Interviewer: The target is a bacterial CENP-V/GFA domain-containing protein: MNIADSKFHGSCLCGAIHYEVDEIQHEMSHCHCSMCRKFHGAAYATFGEARAEQFRWLSGEELLKSYIAKNGTVRQFCSQCGSSLTFHAPGGTDGFVVFTLGTLDSEIDQRPDAHIYIGSKAGWSDIHDDLPQFWESRDSQRVK

The starting design is a 74-residue minibinder: HLSPAEEKELRALERELAYFKRRLDRLNRRLNEAIARYKKTGSEKYAKMIASLQRRIAMVQANIAEVEEEIAAI

Predicted structure:
């Protein structure tokens, strides 16, 4: 298989929604913010990024539902099975689609490269890798 | 000679520094793209994007400087 020519595919749990990505950006974050922990019911959410023009819904787009938080962030999920699919932060993610890495079906060589929003990390969860950690977004003050 | 703990710390800092340098390169490329699109369109969207990218670049440069100081202290 020639990975350089391959497109990446993902889907929700029930399979009703499928998406395609031409190229995945290097930025892959484990987000520990309290909203991600609550929305995903998990210690953190892991995201990949794609340029908006390189991301497409292949099927089931009509089944997407949005949750808009008080701070204007938007999370799209499957209305049938609840799978979280995309995240958008006005002014912060413009021009890109931030998608949940856990819904990606294709194998990838890339790996998450950062932990963000460490200030709200779940107390029962420990980090054992050496990835850079940030108090807020990826371009915020590093954790020493 | 560094202790095993100091060697581990140095390797972690060097990985961090490499990360920030690659991040800086990517942000500069995004900045150049936004500038080109602003010149073509005049759109306020790209002017705002440019300002945001410049602030991010400054923060990454500050993180680089901090890591370099920590490396030098070992």
């Amino acid at each position: 298989m020639n990975i350089a020519d391959s497109k990446f595919h993902g889907s929700c749990l029930c399979g009703a929604i499928h998406y395609e990505v031409d190229e995945i950006q290097h930025e892959m974050s484990h987000c520990h913010c309290s909203m991600c922990r609550k929305f995903h019911g998990a210690a953190y959410a892991t995201f990949g990024e794609a340029r908006a023009e390189q991301f497409r819904w292949l099927s089931g787009e009509e089944l997407l539902k949005s949750y808009i938080a008080k701070n204007g962030t938007v999370r799209q999920f499957c209305s049938q099975c609840g799978s979280s699919l995309t995240f958008h932060a006005p002014g912060g993610t413009d021009g890109f689609v931030v998608f949940t890495l856990g819904t990606l079906d294709s194998e990838i060589d890339q790996r998450p490269d950062a932990h963000i929003y460490i200030g709200s990390k779940a107390g029962w969860s420990d980090i054992h890798d050496d990835l850079p950690q940030f108090w807020e977004s990826r371009d915020s003050q590093r954790v020493k | 000679h560094l202790s095993p703990a100091e060697e581990k710390e140095l390797r972690a800092l060097e990985r961090e520094l490499a990360y920030f340098k690659r991040r800086l390169d990517r942000l500069n490329r995004r900045l150049n793209e936004a500038i080109a699109r602003y010149k073509k369109t005049g759109s306020e969207k790209y002017a705002k994007m440019i300002a945001s990218l410049q602030r991010r670049i400054a923060m990454v440069q500050a993180n680089i400087a901090e890591v370099e100081e920590e490396i030098a202290a070992i």

Where do they meet?

Designer: Mostly on target loops. Binder helix 1 runs from the target's Asp130, Pro132 and Phe134 to its His26, Glu27 and Phe96. Helix 2 follows the target loop from Asp139 to Lys144. All structures and binding outcomes here are computed predictions, with no experimental measurement behind them.

Interviewer: The starting sequence is our working design until a substitution improves on it. What does E16R do in the first round?

Designer: E16R is a far poorer predicted binder and is set aside. In helix 1, Glu16 rests against the target's Pro132 and forms a salt bridge with its Arg142. With arginine there, the binder has no reliable placement, plausibly because two positive side chains would face each other.

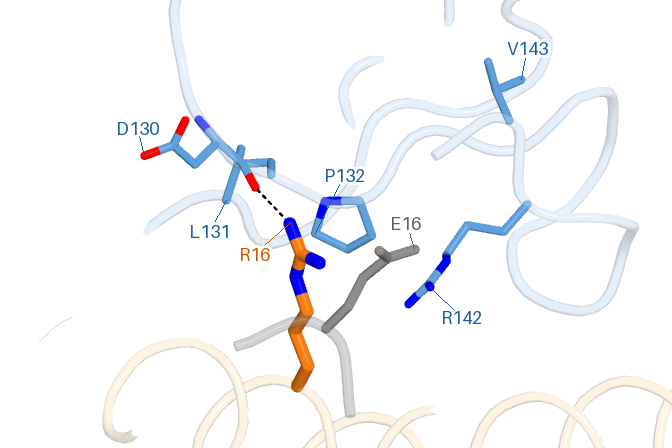
E16R near target Pro132 and Arg142, with the old side chain in gray, the new one in orange and target residues in blue. The close-ups each come from a single predicted structure, whose polar contacts are dashed; some don't hold up in repeat predictions, and the text doesn't count them.

Interviewer: What about R30M?

Designer: The calculation favors R30M, and it enters the working design. Arg30, on helix 1, pairs with the target's Glu27 and lies against its Phe96, whereas methionine only grazes that ring. Meanwhile, binder Arg26 gains a salt bridge to target Glu49 and contact with Phe96, and binder Arg22 reaches target His26. The benefit may come from these neighbors settling in once the helix is less crowded with positive charge.

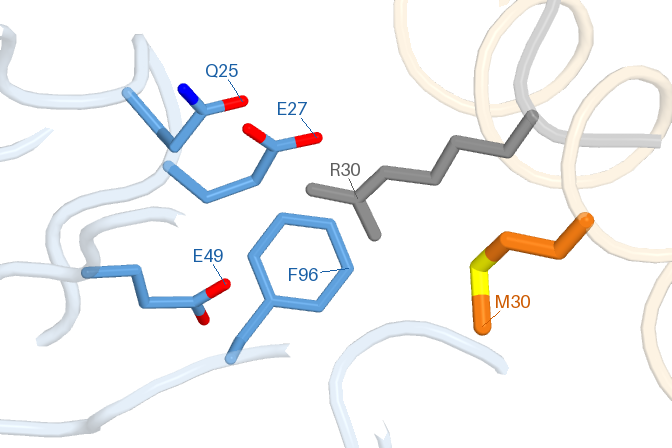
R30M with target Gln25, Glu27, Glu49 and Phe96.

Interviewer: How does M59E fare on helix 2?

Designer: It is strongly disfavored by the calculation. The binder's Met59 lies along target Asp139, Ser140 and Gln141. Glutamate still touches Ser140 and hydrogen-bonds to the Gln141 backbone, but leaves Asp139, and binder Glu66 stops leaning on target Lys144. A negative charge near Asp139 probably costs more than the hydrogen bond returns.

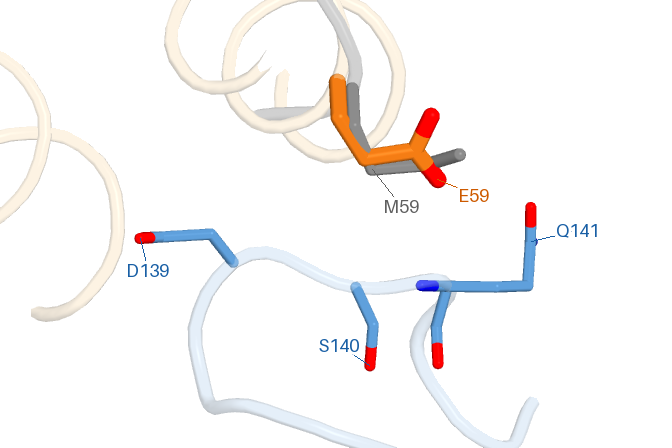
M59E with target Asp139, Ser140 and Gln141.

Interviewer: And L27R?

Designer: L27R makes a much poorer predicted binder. Leu27, on helix 1, only brushes the target's Asp139. Arginine might seem a natural partner for that acid, yet no dependable complex emerges, so contacts cannot explain the result. One possibility is that it crowds the binder's Arg23, which already pairs with Asp139.

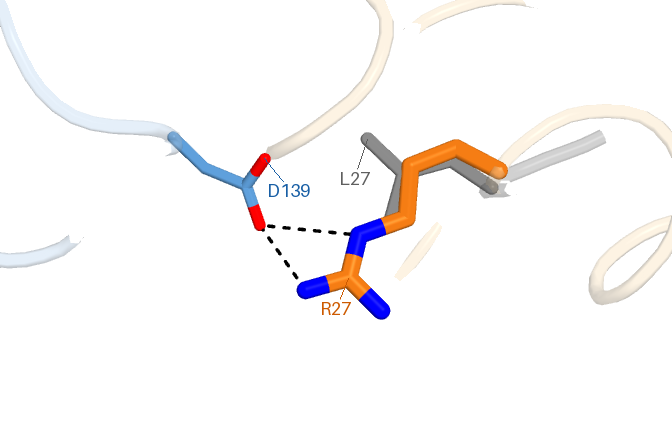
L27R beside target Asp139.

Interviewer: What happens with E16L?

Designer: Predicted binding is about the same, so the binder keeps Glu16. Leucine sits against target Pro132 and Arg142 without a salt bridge. Binder Arg15 also loses its bridge to target Asp130, and binder Asn63 and Val67 no longer rest on Arg142. Taken with E16R, this suggests that position 16 can do without a negative charge but does not tolerate a positive one.

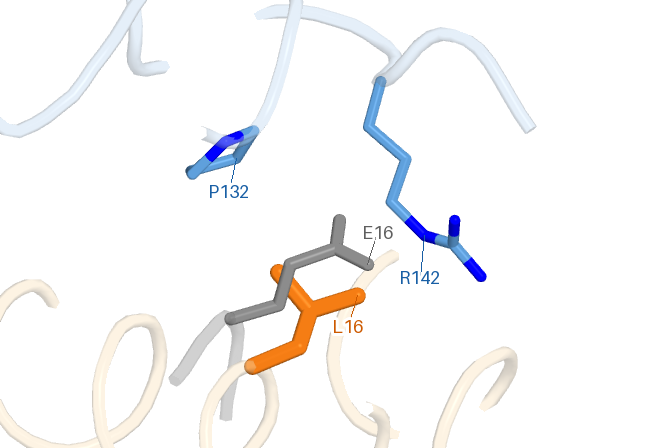
E16L with target Pro132 and Arg142.

Interviewer: How does M59H compare?

Designer: It is a poorer predicted binder, and Met59 stays. Histidine hydrogen-bonds to the backbone of target Asp139 but gives up methionine's packing along the loop. A new salt bridge from binder Glu70 to target Lys144 does not make up the difference. Both substitutions at 59 trade packing for a hydrogen bond, so a flexible, nonpolar chain seems the better fit.

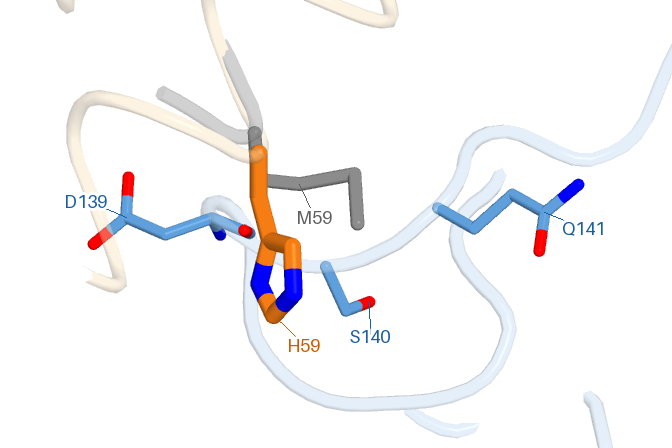
M59H with target Asp139, Ser140 and Gln141.

Interviewer: What does the round with E66H show?

Designer: The calculation disfavors it heavily. In the working design, Glu66 on helix 2 forms a salt bridge with target Arg142 and touches Lys144. Histidine, mostly uncharged, hardly reaches Arg142. Binder Glu16 and Glu70 pick up packing against Arg142 and Lys144 respectively, but this basic stretch of the target appears to need an acid at 66.

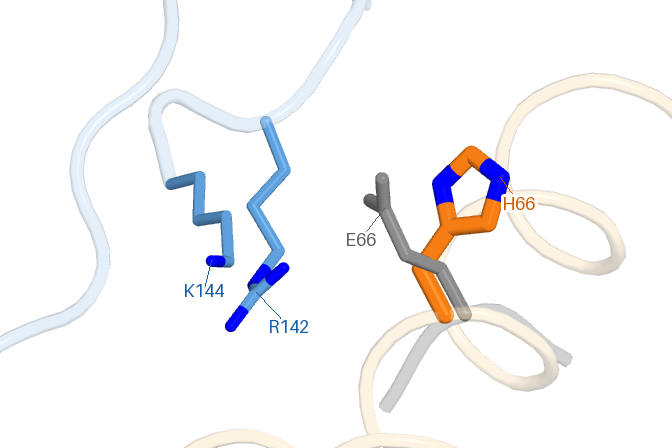
E66H with target Arg142 and Lys144.

Interviewer: And Y19M, on helix 1?

Designer: Y19M is a better predicted binder and joins R30M in the working design. Tyr19 contacts the target's Asp113, Ala114, Pro132 and Phe134 and hydrogen-bonds to its Arg138. Methionine keeps just Pro132 and Phe134 in this round. The contacts alone do not explain the gain, though a flexible side chain may fit that nonpolar patch more comfortably than a rigid ring.

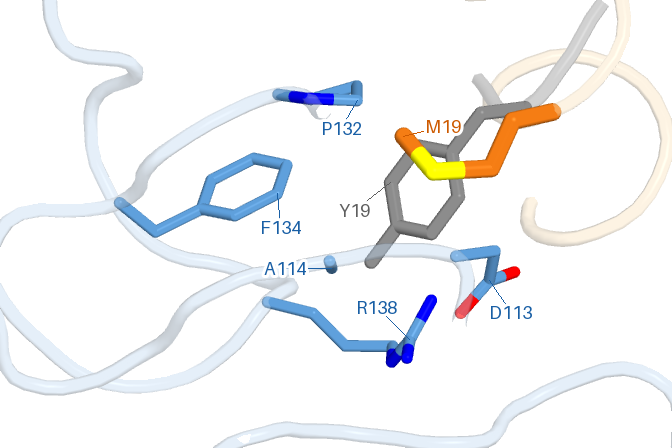
Y19M with target Asp113, Ala114, Pro132, Phe134 and Arg138.

Interviewer: What comes of L13D?

Designer: The calculation has no real preference, so Leu13 remains. This helix 1 residue only skims the target's Arg142, and aspartate makes no lasting contact. Its short side chain presumably ends too far away to use the arginine's charge.

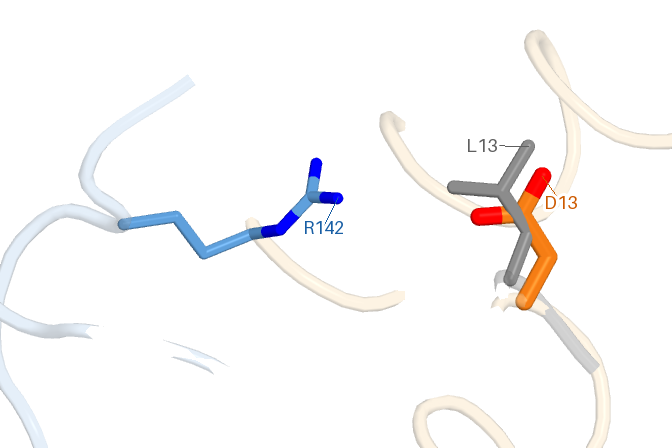
L13D near target Arg142.

Interviewer: How about N28F?

Designer: N28F leaves predicted binding essentially unchanged and is not carried forward. Neither asparagine nor phenylalanine engages the target from this spot on helix 1, so the added ring apparently has no target surface to cover.

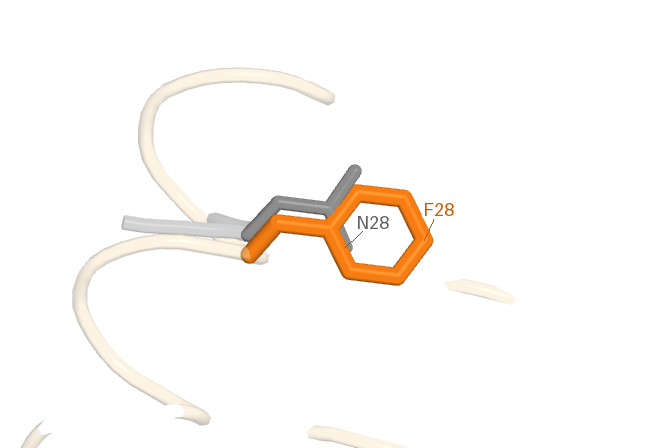
N28F, with no target residue close enough to be drawn.

Interviewer: What is the effect of R26E?

Designer: The result is a far poorer predicted binder. Arg26 on helix 1 forms salt bridges with the target's Glu27 and Glu49 and lies against its Phe96. Glutamate holds no stable contact, and the binder adopts a different pose. The likely cause is repulsion from the same acids that attract arginine.

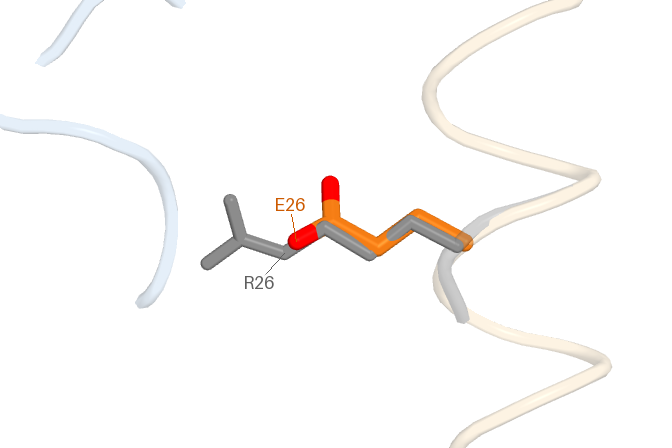
R26E, with the old binder laid onto the new pose and no target residue close enough to be drawn.

Interviewer: And N63W?

Designer: N63W is sharply disfavored by the calculation. From helix 2, Asn63 hydrogen-bonds to the target backbone at Ser140 and Arg142 and nestles against Arg142. With tryptophan, the binder's position becomes uncertain. A small amide suits such a close approach to a backbone, and a bulky ring probably can neither fit nor reproduce those bonds.

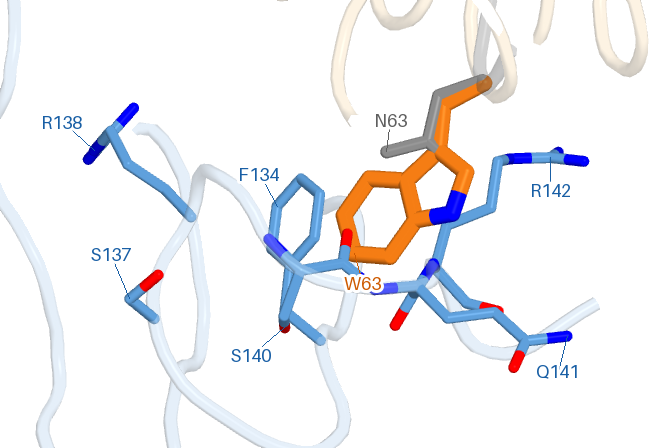
N63W laid onto the earlier design's pose, near target Phe134, Ser140, Gln141 and Arg142.

Interviewer: Where does F20L land?

Designer: It is favored by the calculation, making the working design Y19M/F20L/R30M. Phe20 on helix 1 touches target Phe134 and Arg142, while leucine touches only Phe134. No new contact accounts for the improvement. Perhaps the smaller side chain preserves the useful nonpolar packing while leaving Arg142 more room for its other partners.

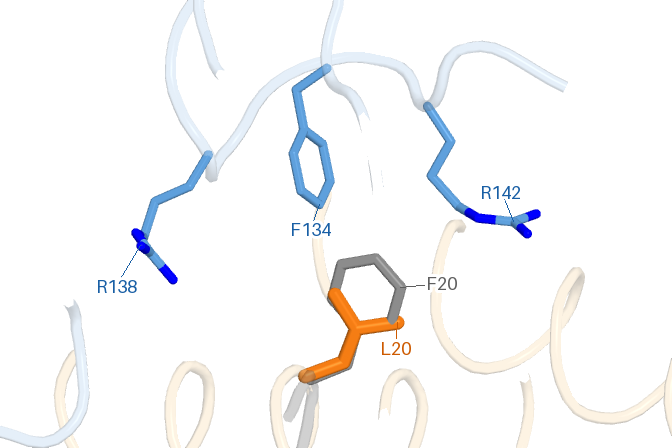
F20L with target Phe134, Arg138 and Arg142.

Interviewer: What does V60E do?

Designer: It gives a much poorer predicted binder. Val60 on helix 2 sits directly against the target's Asp139, and the glutamate variant yields no trustworthy arrangement of the two proteins. As with M59E, bringing an acid up to that aspartate is the likely problem, and the extra length may add to it.

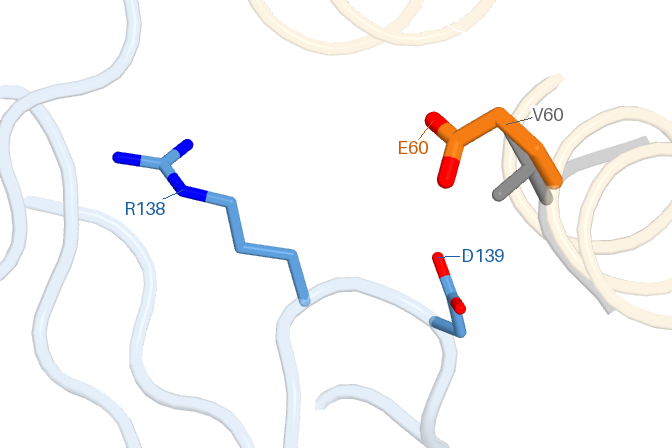
V60E with target Arg138 and Asp139.

Interviewer: And next door, Q61E?

Designer: That one is neither favored nor disfavored, and the binder retains Gln61. Neither side chain makes a persistent target contact. One step along a helix turns a residue by about a hundred degrees, which may be why an acid is tolerated here and so costly at 60.

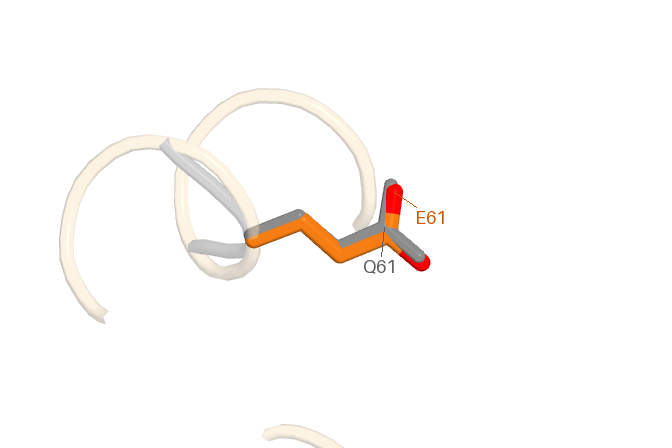
Q61E, with no target residue close enough to be drawn.

Interviewer: How does M19Y fare with Leu20 in place?

Designer: The calculation disfavors it, so Met19 stays. Methionine now contacts target Asp113, Pro132 and Phe134, and tyrosine adds Ala114 and the hydrogen bond to Arg138. Other contacts shift too: binder Met59 moves from target Asp139 to Gln141, binder Arg23 loses its packing against target Glu27, and binder Glu16 and Asn63 gain contacts with target Arg142. Methionine comes out ahead with either residue at 20, which suggests that fit matters more here than the hydrogen bond.

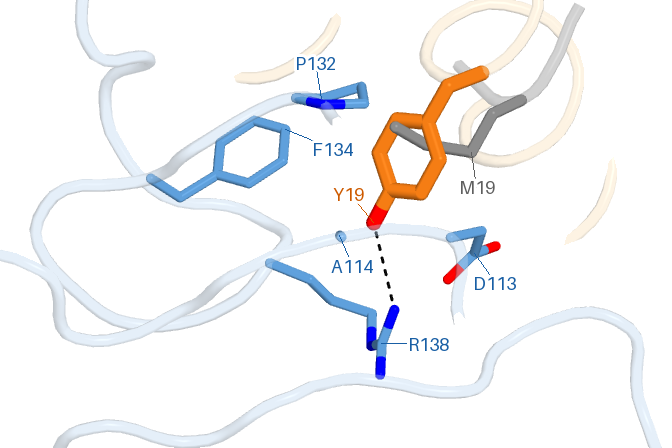
M19Y with target Asp113, Ala114, Pro132, Phe134 and Arg138.

Interviewer: Which design ranks highest overall?

Designer: Y19M/F20L/R30M, a far better predicted binder than the start, with a confidently modelled interface: HLSPAEEKELRALERELAMLKRRLDRLNRMLNEAIARYKKTGSEKYAKMIASLQRRIAMVQANIAEVEEEIAAI

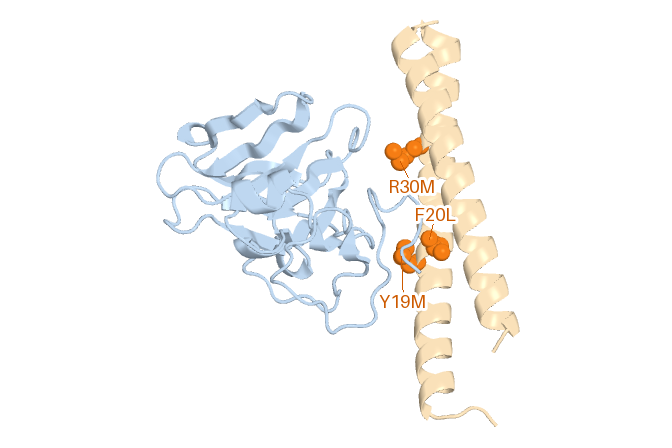
The whole final complex, with the target in pale blue, the binder in pale orange and the Y19M/F20L/R30M side chains as orange spheres.

Interviewer: What does this target want from a binder?

Designer: On helix 1, the predictions favor nonpolar, nonaromatic side chains at the target's Pro132 and Phe134 patch, namely Met19 and Leu20. They favor Arg26 facing target Glu27 and Glu49, with methionine at 30 beside Phe96. Binder Arg23 bridges target Glu27 and Asp139, although no substitution tests it.

On helix 2, they favor nonpolar Met59 and Val60 against target Asp139, a small amide at 63 to bond with the loop backbone, and Glu66 toward target Arg142 and Lys144. The substitutions at peripheral positions 13, 28 and 61 make little difference. The predictions argue against acids at binder positions 26, 59 and 60, arginine at 16 or 27, histidine at 59 or 66, and a bulky ring at 63.